Q: The target is a MafI family immunity protein from Gammaproteobacteria, and residues are numbered sequentially along each chain.

Target: MSDSIDIKIANKKVSTLLNQCREVLCEDAIGEVVHYIEHSEPEIAFEGLLIELMQVDELPQNVDKISCIELGKHLNLDSESVLDDDFWAKFITFIQKPTGSS

Starting nanobody: QVQLQESGGGLVQPGGSLRLSCAASGLTGEIVKMSWYRQAPGKERELVATTPPSFSFEQYADSVKGRFTISRDNAKNTVSLQMNSLKPEDTAVYYCNLLAVRGGRYDNYWGQGTQVTVSS

Co-folded model of the target and the binder:
């Protein structure tokens, strides 16, 4: 069932995540993520989005952390990142930060 | 055919500065990231700095943090490396690397290298 990436579903999931994060990102960052979604490169779009979120050090509260991790795994970014060789370790540390109580 | 042209290497005294530049031409895909690597005699090639043209992301080797600054000019497909407070340990051949994508296919391109020598 999951022996390949479903590009349409991945693009939609990355687009939904981007929309949840628009208020914490600058327009240039948003434009870059949209560019890769539109060119059907959801791996780069997701990794780049999370890199920008890590730089502003903010994750909107309406983002489902479990779904976000699952999307990253479906995109194989836990084994083969494109932009940052250390992406997955940084991402997991970022996404699992306590936001009060866990 | 993709060509990477490095420039800016040379001989400098410890504590000095150099600025490396790398310009890409002939690209048929989209640039995903550009990086600088270096290889000293008898050592493996190591990453020095990387930045993608599209995202505000920069990464440096621990040994150069605070001394080196990578920058890019997307209009010219050029990446530069400003190297300050140079040490003898920075002596190496410095290589430009470009990762490109076209239709989900990734290709790496390498420059021919430029020598940096830091000698007292």
């Amino acid at each position: 069932m999951s022996d390949s990436i479903d590009i349409k579903i991945a693009n939609k999931k990355v687009s939904t995540l981007l929309n949840q994060c628009r208020e914490v990102l600058c327009e240039d960052a948003i434009g870059e993520v949209v560019h890769y979604i539109e060119h059907s490169e959801p791996e780069i779009a997701f990794e780049g989005l999370l890199i920008e979120l890590m730089q502003v050090d903010e994750l909107p509260q309406n983002v489902d952390k479990i779904s976000c991790i699952e999307l990253g795994k479906h995109l194989n970014l836990d084994s083969e990142s494109v932009l940052d060789d250390d992406f997955w370790a940084k991402f997991i540390t970022f996404i699992q930060k306590p936001t009060g109580s866990s | 055919q993709v060509q990477l042209q490095e420039s800016g290497g040379g001989l400098v005294q410890p504590g000095g500065s150099l600025r490396l530049s790398c310009a890409a031409s002939g690209l048929t895909g989209e640039i995903v990231k550009m990086s600088w690597y270096r290889q000293a005699p008898g050592k493996e090639r190591e990453l020095v700095a990387t930045t993608p043209p599209s995202f505000s992301f920069e990464q440096y080797a621990d040994s150069v943090k605070g001394r080196f600054t990578i920058s890019r000019d997307n209009a010219k497909n050029t990446v530069s490396l400003q190297m300050n407070s140079l040490k003898p340990e920075d002596t190496a051949v410095y290589y430009c690397n470009l990762l490109a994508v076209r239709g989900g296919r990734y290709d790496n391109y390498w420059g021919q290298g430029t020598q940096v020598t830091v000698s007292s």

A: All structures and changes in binding here are computed rather than measured.

Q: In the binder, CDR1's E30 hydrogen-bonds to and packs against target H35 and Y36, while CDR3's L99 grazes target V82. Is the interaction likely to be reinforced by E30D+L99H?

A: No, likely undermined. The variant cannot be placed reliably on the target. The shorter aspartate may fall short of its partners, but either mutation could be responsible.

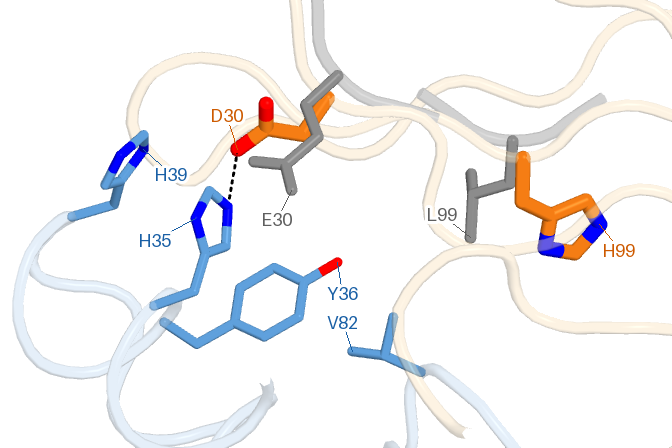
E30D+L99H near target H35, Y36 and V82, with old side chains gray, new ones orange and target residues blue. These views use one predicted model apiece and draw its polar contacts as dashes; the text follows the consensus of the predictions, so the two can differ.

Q: In CDR3, V101 rests on target E41 and I44, and Y106 on I44 and V82. Does V101F+Y106V compromise binding relative to the working design?

A: Yes, it is predicted to. F101 lies against target Y36, H39 and E41, V106 makes no lasting contact, and binder E30 loses Y36. Both mutated positions give up I44, which may explain the loss.

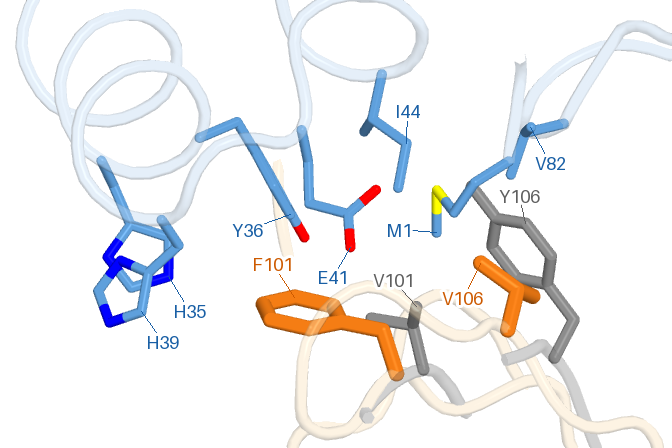
V101F+Y106V near target Y36, H39, E41, I44 and V82.

Q: CDR1's V32 sits against target I44. Does the V32F variant retain less affinity than the working design?

A: Yes, far less in the prediction. No dependable pose emerges, suggesting that a ring is too bulky here.

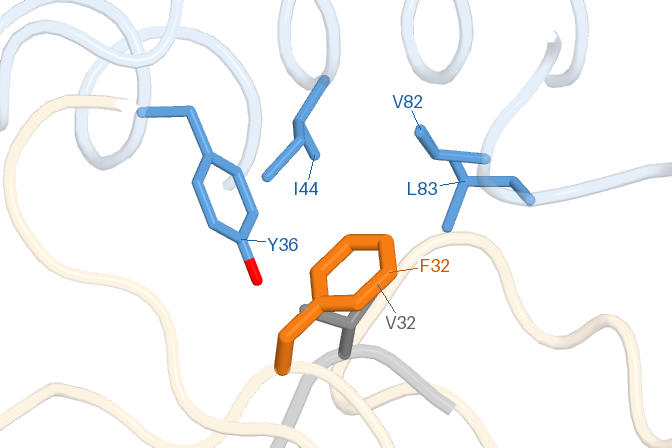
V32F near target Y36, I44, V82 and L83.

Q: CDR2's F55 nestles among target E32, V33, Y36, G48, E52 and L83. Is F55N a gain or a loss for binding?

A: Seemingly a large loss, with no convincing modelled complex. Target G48 has no side chain, which probably leaves a hollow that a phenyl ring fills and a small, polar asparagine cannot.

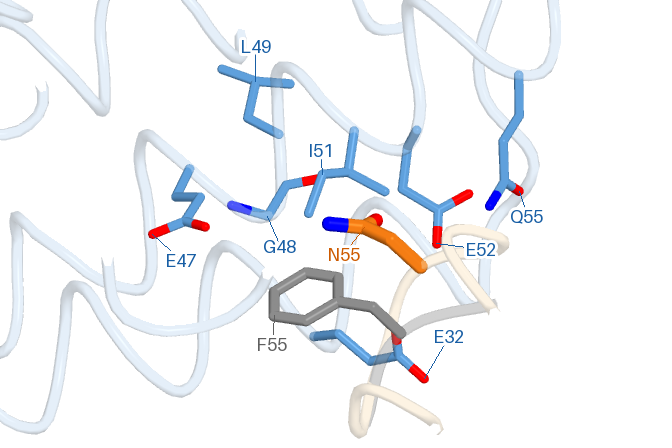
F55N laid onto the earlier design's pose, near target E32, G48, I51 and E52.

Q: Binder E30 hydrogen-bonds to the target's helical H35 and Y36. True or false: E30L strengthens binding.

A: False; predicted binding is essentially unchanged, so E30 stays. L30 leans on target Y36 and H39, and binder I31 gains a backbone hydrogen bond to Y36. These plausibly offset the lost glutamate bonds.

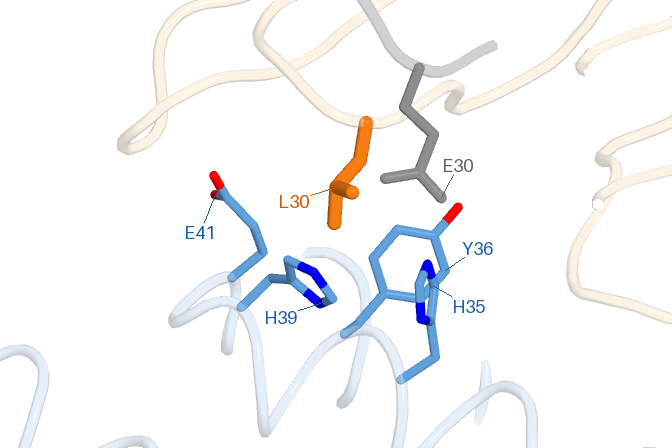
E30L near target H35, Y36 and H39.

Q: In CDR2, S54 touches target E32 and Y36, hydrogen-bonding to the latter, and S56 bonds through its backbone to E52 and Q55. Would S54F+S56E be preferred over the working design?

A: No, the working design is expected to bind better. F54 touches target E32, Y36 and I44, but E56 only brushes Q55. Binder I31 gains a backbone bond to Y36, while E30 and F55 lose contacts with that helix. Crowding by the ring or repulsion from target E52 could contribute.

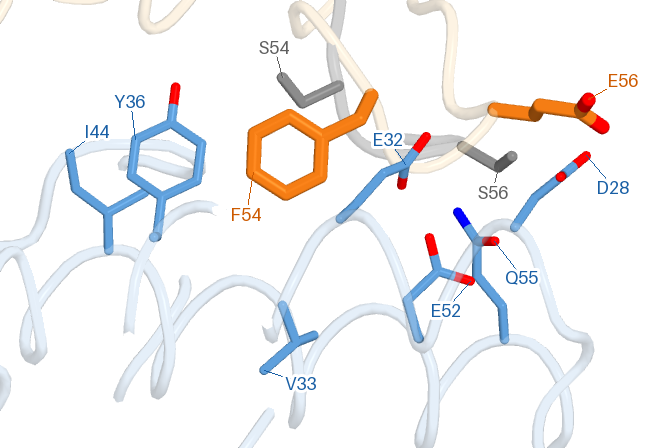
S54F+S56E near target E32, Y36, I44, E52 and Q55.

Q: Binder S54 contacts target E32 and Y36, and L99 hardly reaches V82. Is the interaction likely to be reinforced by S54N+L99R?

A: Yes, likely reinforced, and this becomes the working design. N54 keeps the hydrogen bond to Y36, and R99 bonds to the backbone of target S81 and V82. Binder K33 loses its own bond to V82, and F55 leaves target V33. Arginine's reach and charge plausibly suit this acidic loop, though neither mutation is tested alone.

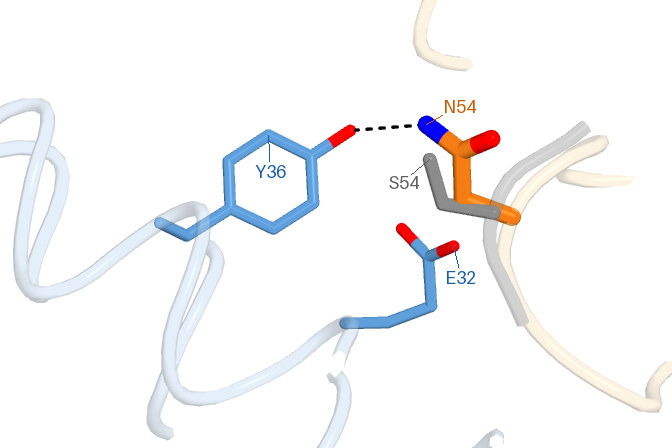
S54N near target E32 and Y36.

Q: In CDR3, V101 touches target I44, and the backbone of G104 hydrogen-bonds to target E41. Does V101F+G104Y compromise binding?

A: Yes, severely, according to the prediction. The binding pose becomes uncertain. Two added rings may crowd the loop, or it may need glycine's flexibility.

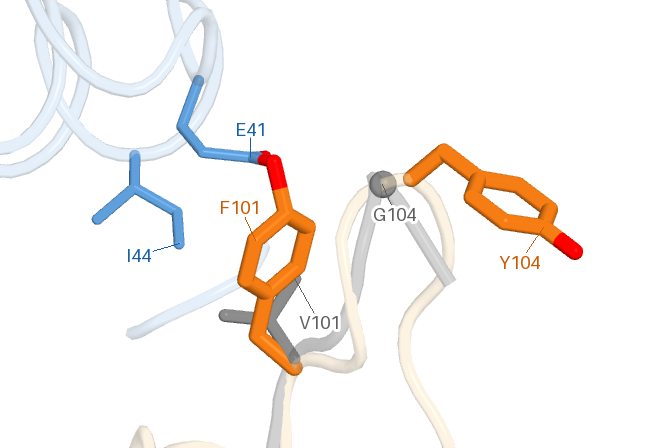
V101F+G104Y near target E41 and I44.

Q: Binder V32 now rests on target Y36, while N54 touches E32 and bonds to Y36. Does V32I+N54S retain less affinity than the working design?

A: Yes, it is predicted to retain less. I32 meets target I44, S54 still bonds to Y36, and F55 regains V33. However, binder P52 loses L83 and R99 loses its bond to V82. A looser hold on that loop may be the cost, though it cannot be assigned to either mutation.

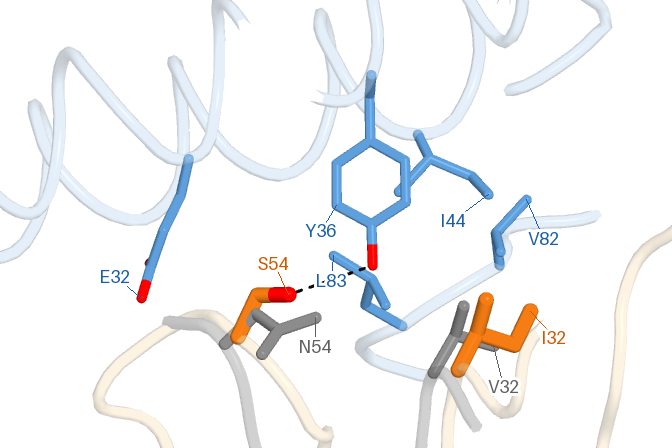
V32I+N54S near target E32, Y36, I44, V82 and L83.

Q: CDR1's K33 lies on target L83 and forms a salt bridge with D85, while CDR2's F57 covers I51 and D84. Is K33E+F57H a gain or a loss?

A: Seemingly a heavy loss, and the modelled placement is unreliable. Glutamate would put a negative charge beside target D84, D85 and D86, and histidine offers I51 a less hydrophobic partner. Either could do the damage.

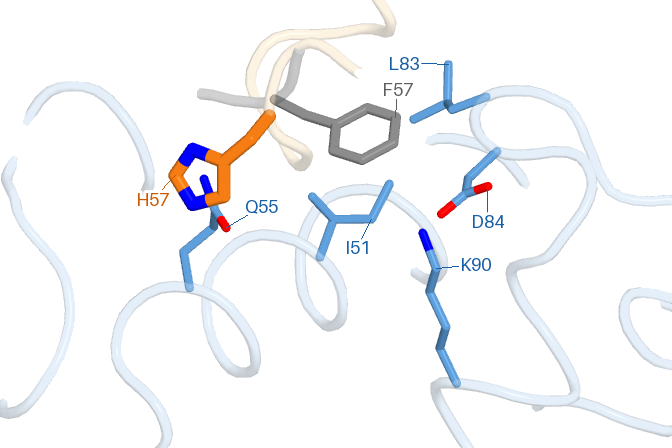
F57H laid onto the earlier design's pose, near target I51, L83 and D84.

Q: Binder F55 fits among target E32, Y36, G48, E52 and L83, and G104 bonds to E41. True or false: F55V+G104Y strengthens binding.

A: False; predicted binding gets much weaker, without a trustworthy pose. Valine probably underfills the hollow, as asparagine may. G104Y also appears in another poor variant, so the blame cannot be divided.

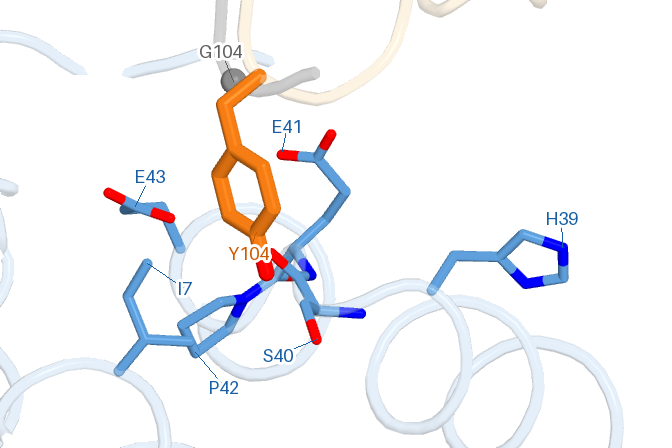
G104Y laid onto the earlier design's pose, near target H39, S40, E41 and P42.

Q: CDR2's Q59 now only skims target D84, D86 and K90, and G104 has its backbone bond to E41. Would Q59M+G104P be preferred over the working design?

A: No, the working design is predicted to bind far better. M59 settles on target L83 and D84, and binder K33, L47 and N54 gain contacts. But P104 has no stable contact, binder E30 loses Y36, and S56 loses its bond to E52. Proline is rigid and lacks a backbone NH, so it may disrupt CDR3, though Q59M could contribute.

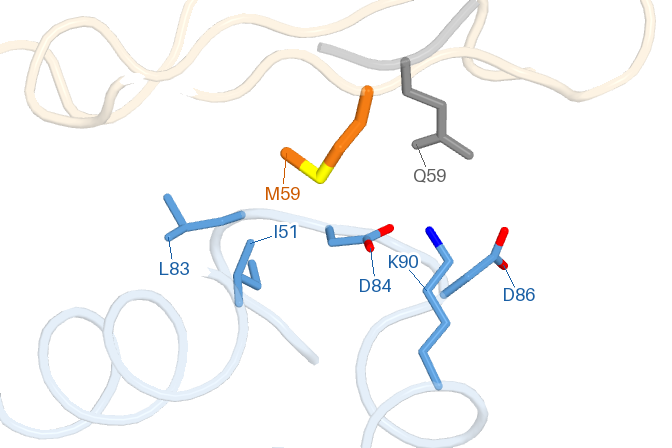
Q59M near target L83, D84 and D86.

Q: CDR2's P52 rests against target L83. Is the interaction likely to be reinforced by P52L?

A: Yes, likely reinforced by a wide margin, and it joins the working design. L52 still touches L83, but now binder V32 does too, K33 bonds to the L83 backbone, and N54 packs against Y36. Leucine may enclose L83 more snugly, or removing proline may let neighbouring residues settle.

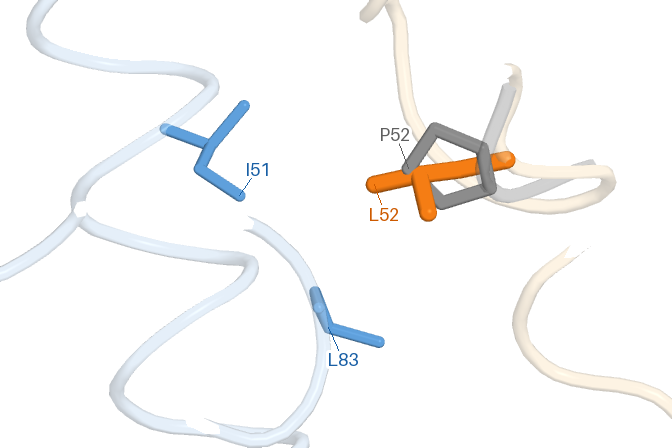
P52L near target I51 and L83.

Q: Binder S56 bonds through its backbone to target E52 and Q55. Does S56R compromise binding?

A: No, it is predicted to match the working design, which keeps S56. R56 preserves both backbone bonds and adds packing and a salt bridge with E52. Those additions may only repay the cost of ordering and desolvating a long, charged side chain.

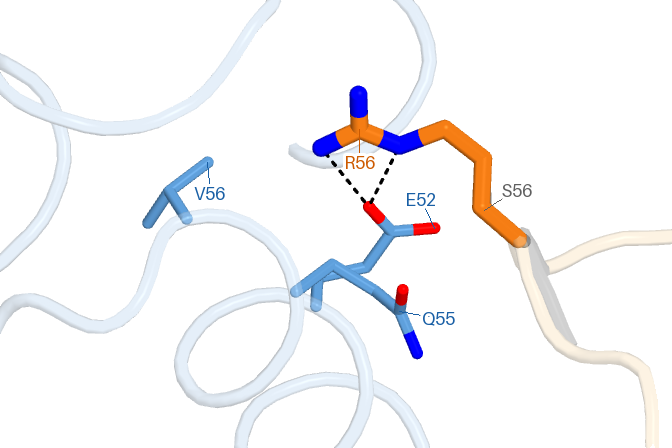
S56R near target E52 and Q55.

Q: Binder N54 lies against target E32 and Y36 and hydrogen-bonds to Y36. Does N54L retain less affinity than the working design?

A: No, about the same in the prediction, and N54 stays. L54 covers target E32, H35 and Y36, while binder F55 gains a backbone bond to E32 and contact with V33. These apparently compensate for the missing bond to Y36.

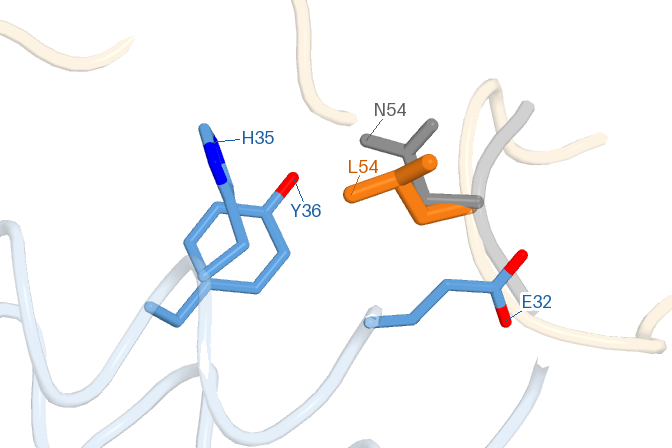
N54L near target E32, H35 and Y36.

Q: Binder F55 occupies the hollow by target G48, and Y106 spans I44 and V82. Is F55H+Y106I a gain or a loss?

A: Seemingly a large loss, with no settled pose in the modelling. Histidine may be too polar for the hollow, and isoleucine too short to span both target residues. Their separate effects are unknown.

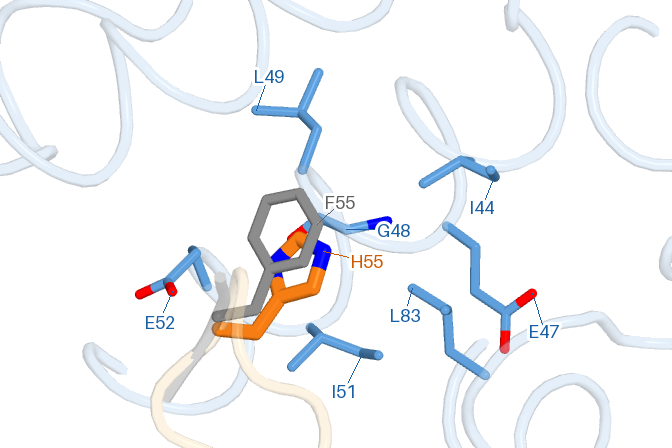
F55H laid onto the earlier design's pose, near target I44, G48, E52 and L83.

Q: Which design is best overall?

A: The one carrying P52L+S54N+L99R. It has a confidently modelled interface and is predicted to bind far better than the starting nanobody.

Its sequence: QVQLQESGGGLVQPGGSLRLSCAASGLTGEIVKMSWYRQAPGKERELVATTLPNFSFEQYADSVKGRFTISRDNAKNTVSLQMNSLKPEDTAVYYCNLRAVRGGRYDNYWGQGTQVTVSS

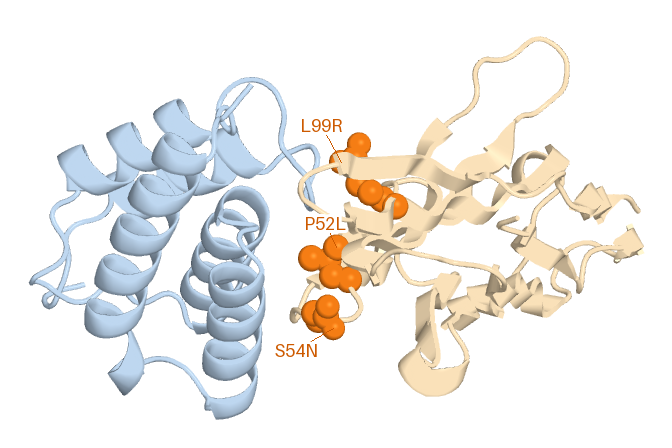
The whole final complex, with the target pale blue, the binder pale orange and side chains that differ from the start as orange spheres.

Q: What does this target want from a binder?

A: The predictions favor a hydrophobic centre with polar contacts around it. Binder F55 sits between target Y36, G48 and L83, and every variant replacing it fares far worse. Leucine at 52 gives the clearest single gain, joining V32 and K33 around target L83. F57 covers target I51, while V101 and Y106 cover I44.

Along the target's S81 to D86 loop, the predictions favor positive hydrogen-bond donors: K33 pairs with D85 and R99 reaches the V82 backbone. Glycine at 104 keeps a backbone bond to target E41. The edges are more tolerant, accepting glutamate or leucine at 30, asparagine or leucine at 54, and serine or arginine at 56, so an extra contact does not guarantee a predicted gain.

The predictions argue against a ring at 32 and a smaller or more polar residue at 55. On evidence from paired mutations only, they also discourage acidic residues at 33 or 56, rings at 54 or 101, shorter side chains at 106, and replacing G104.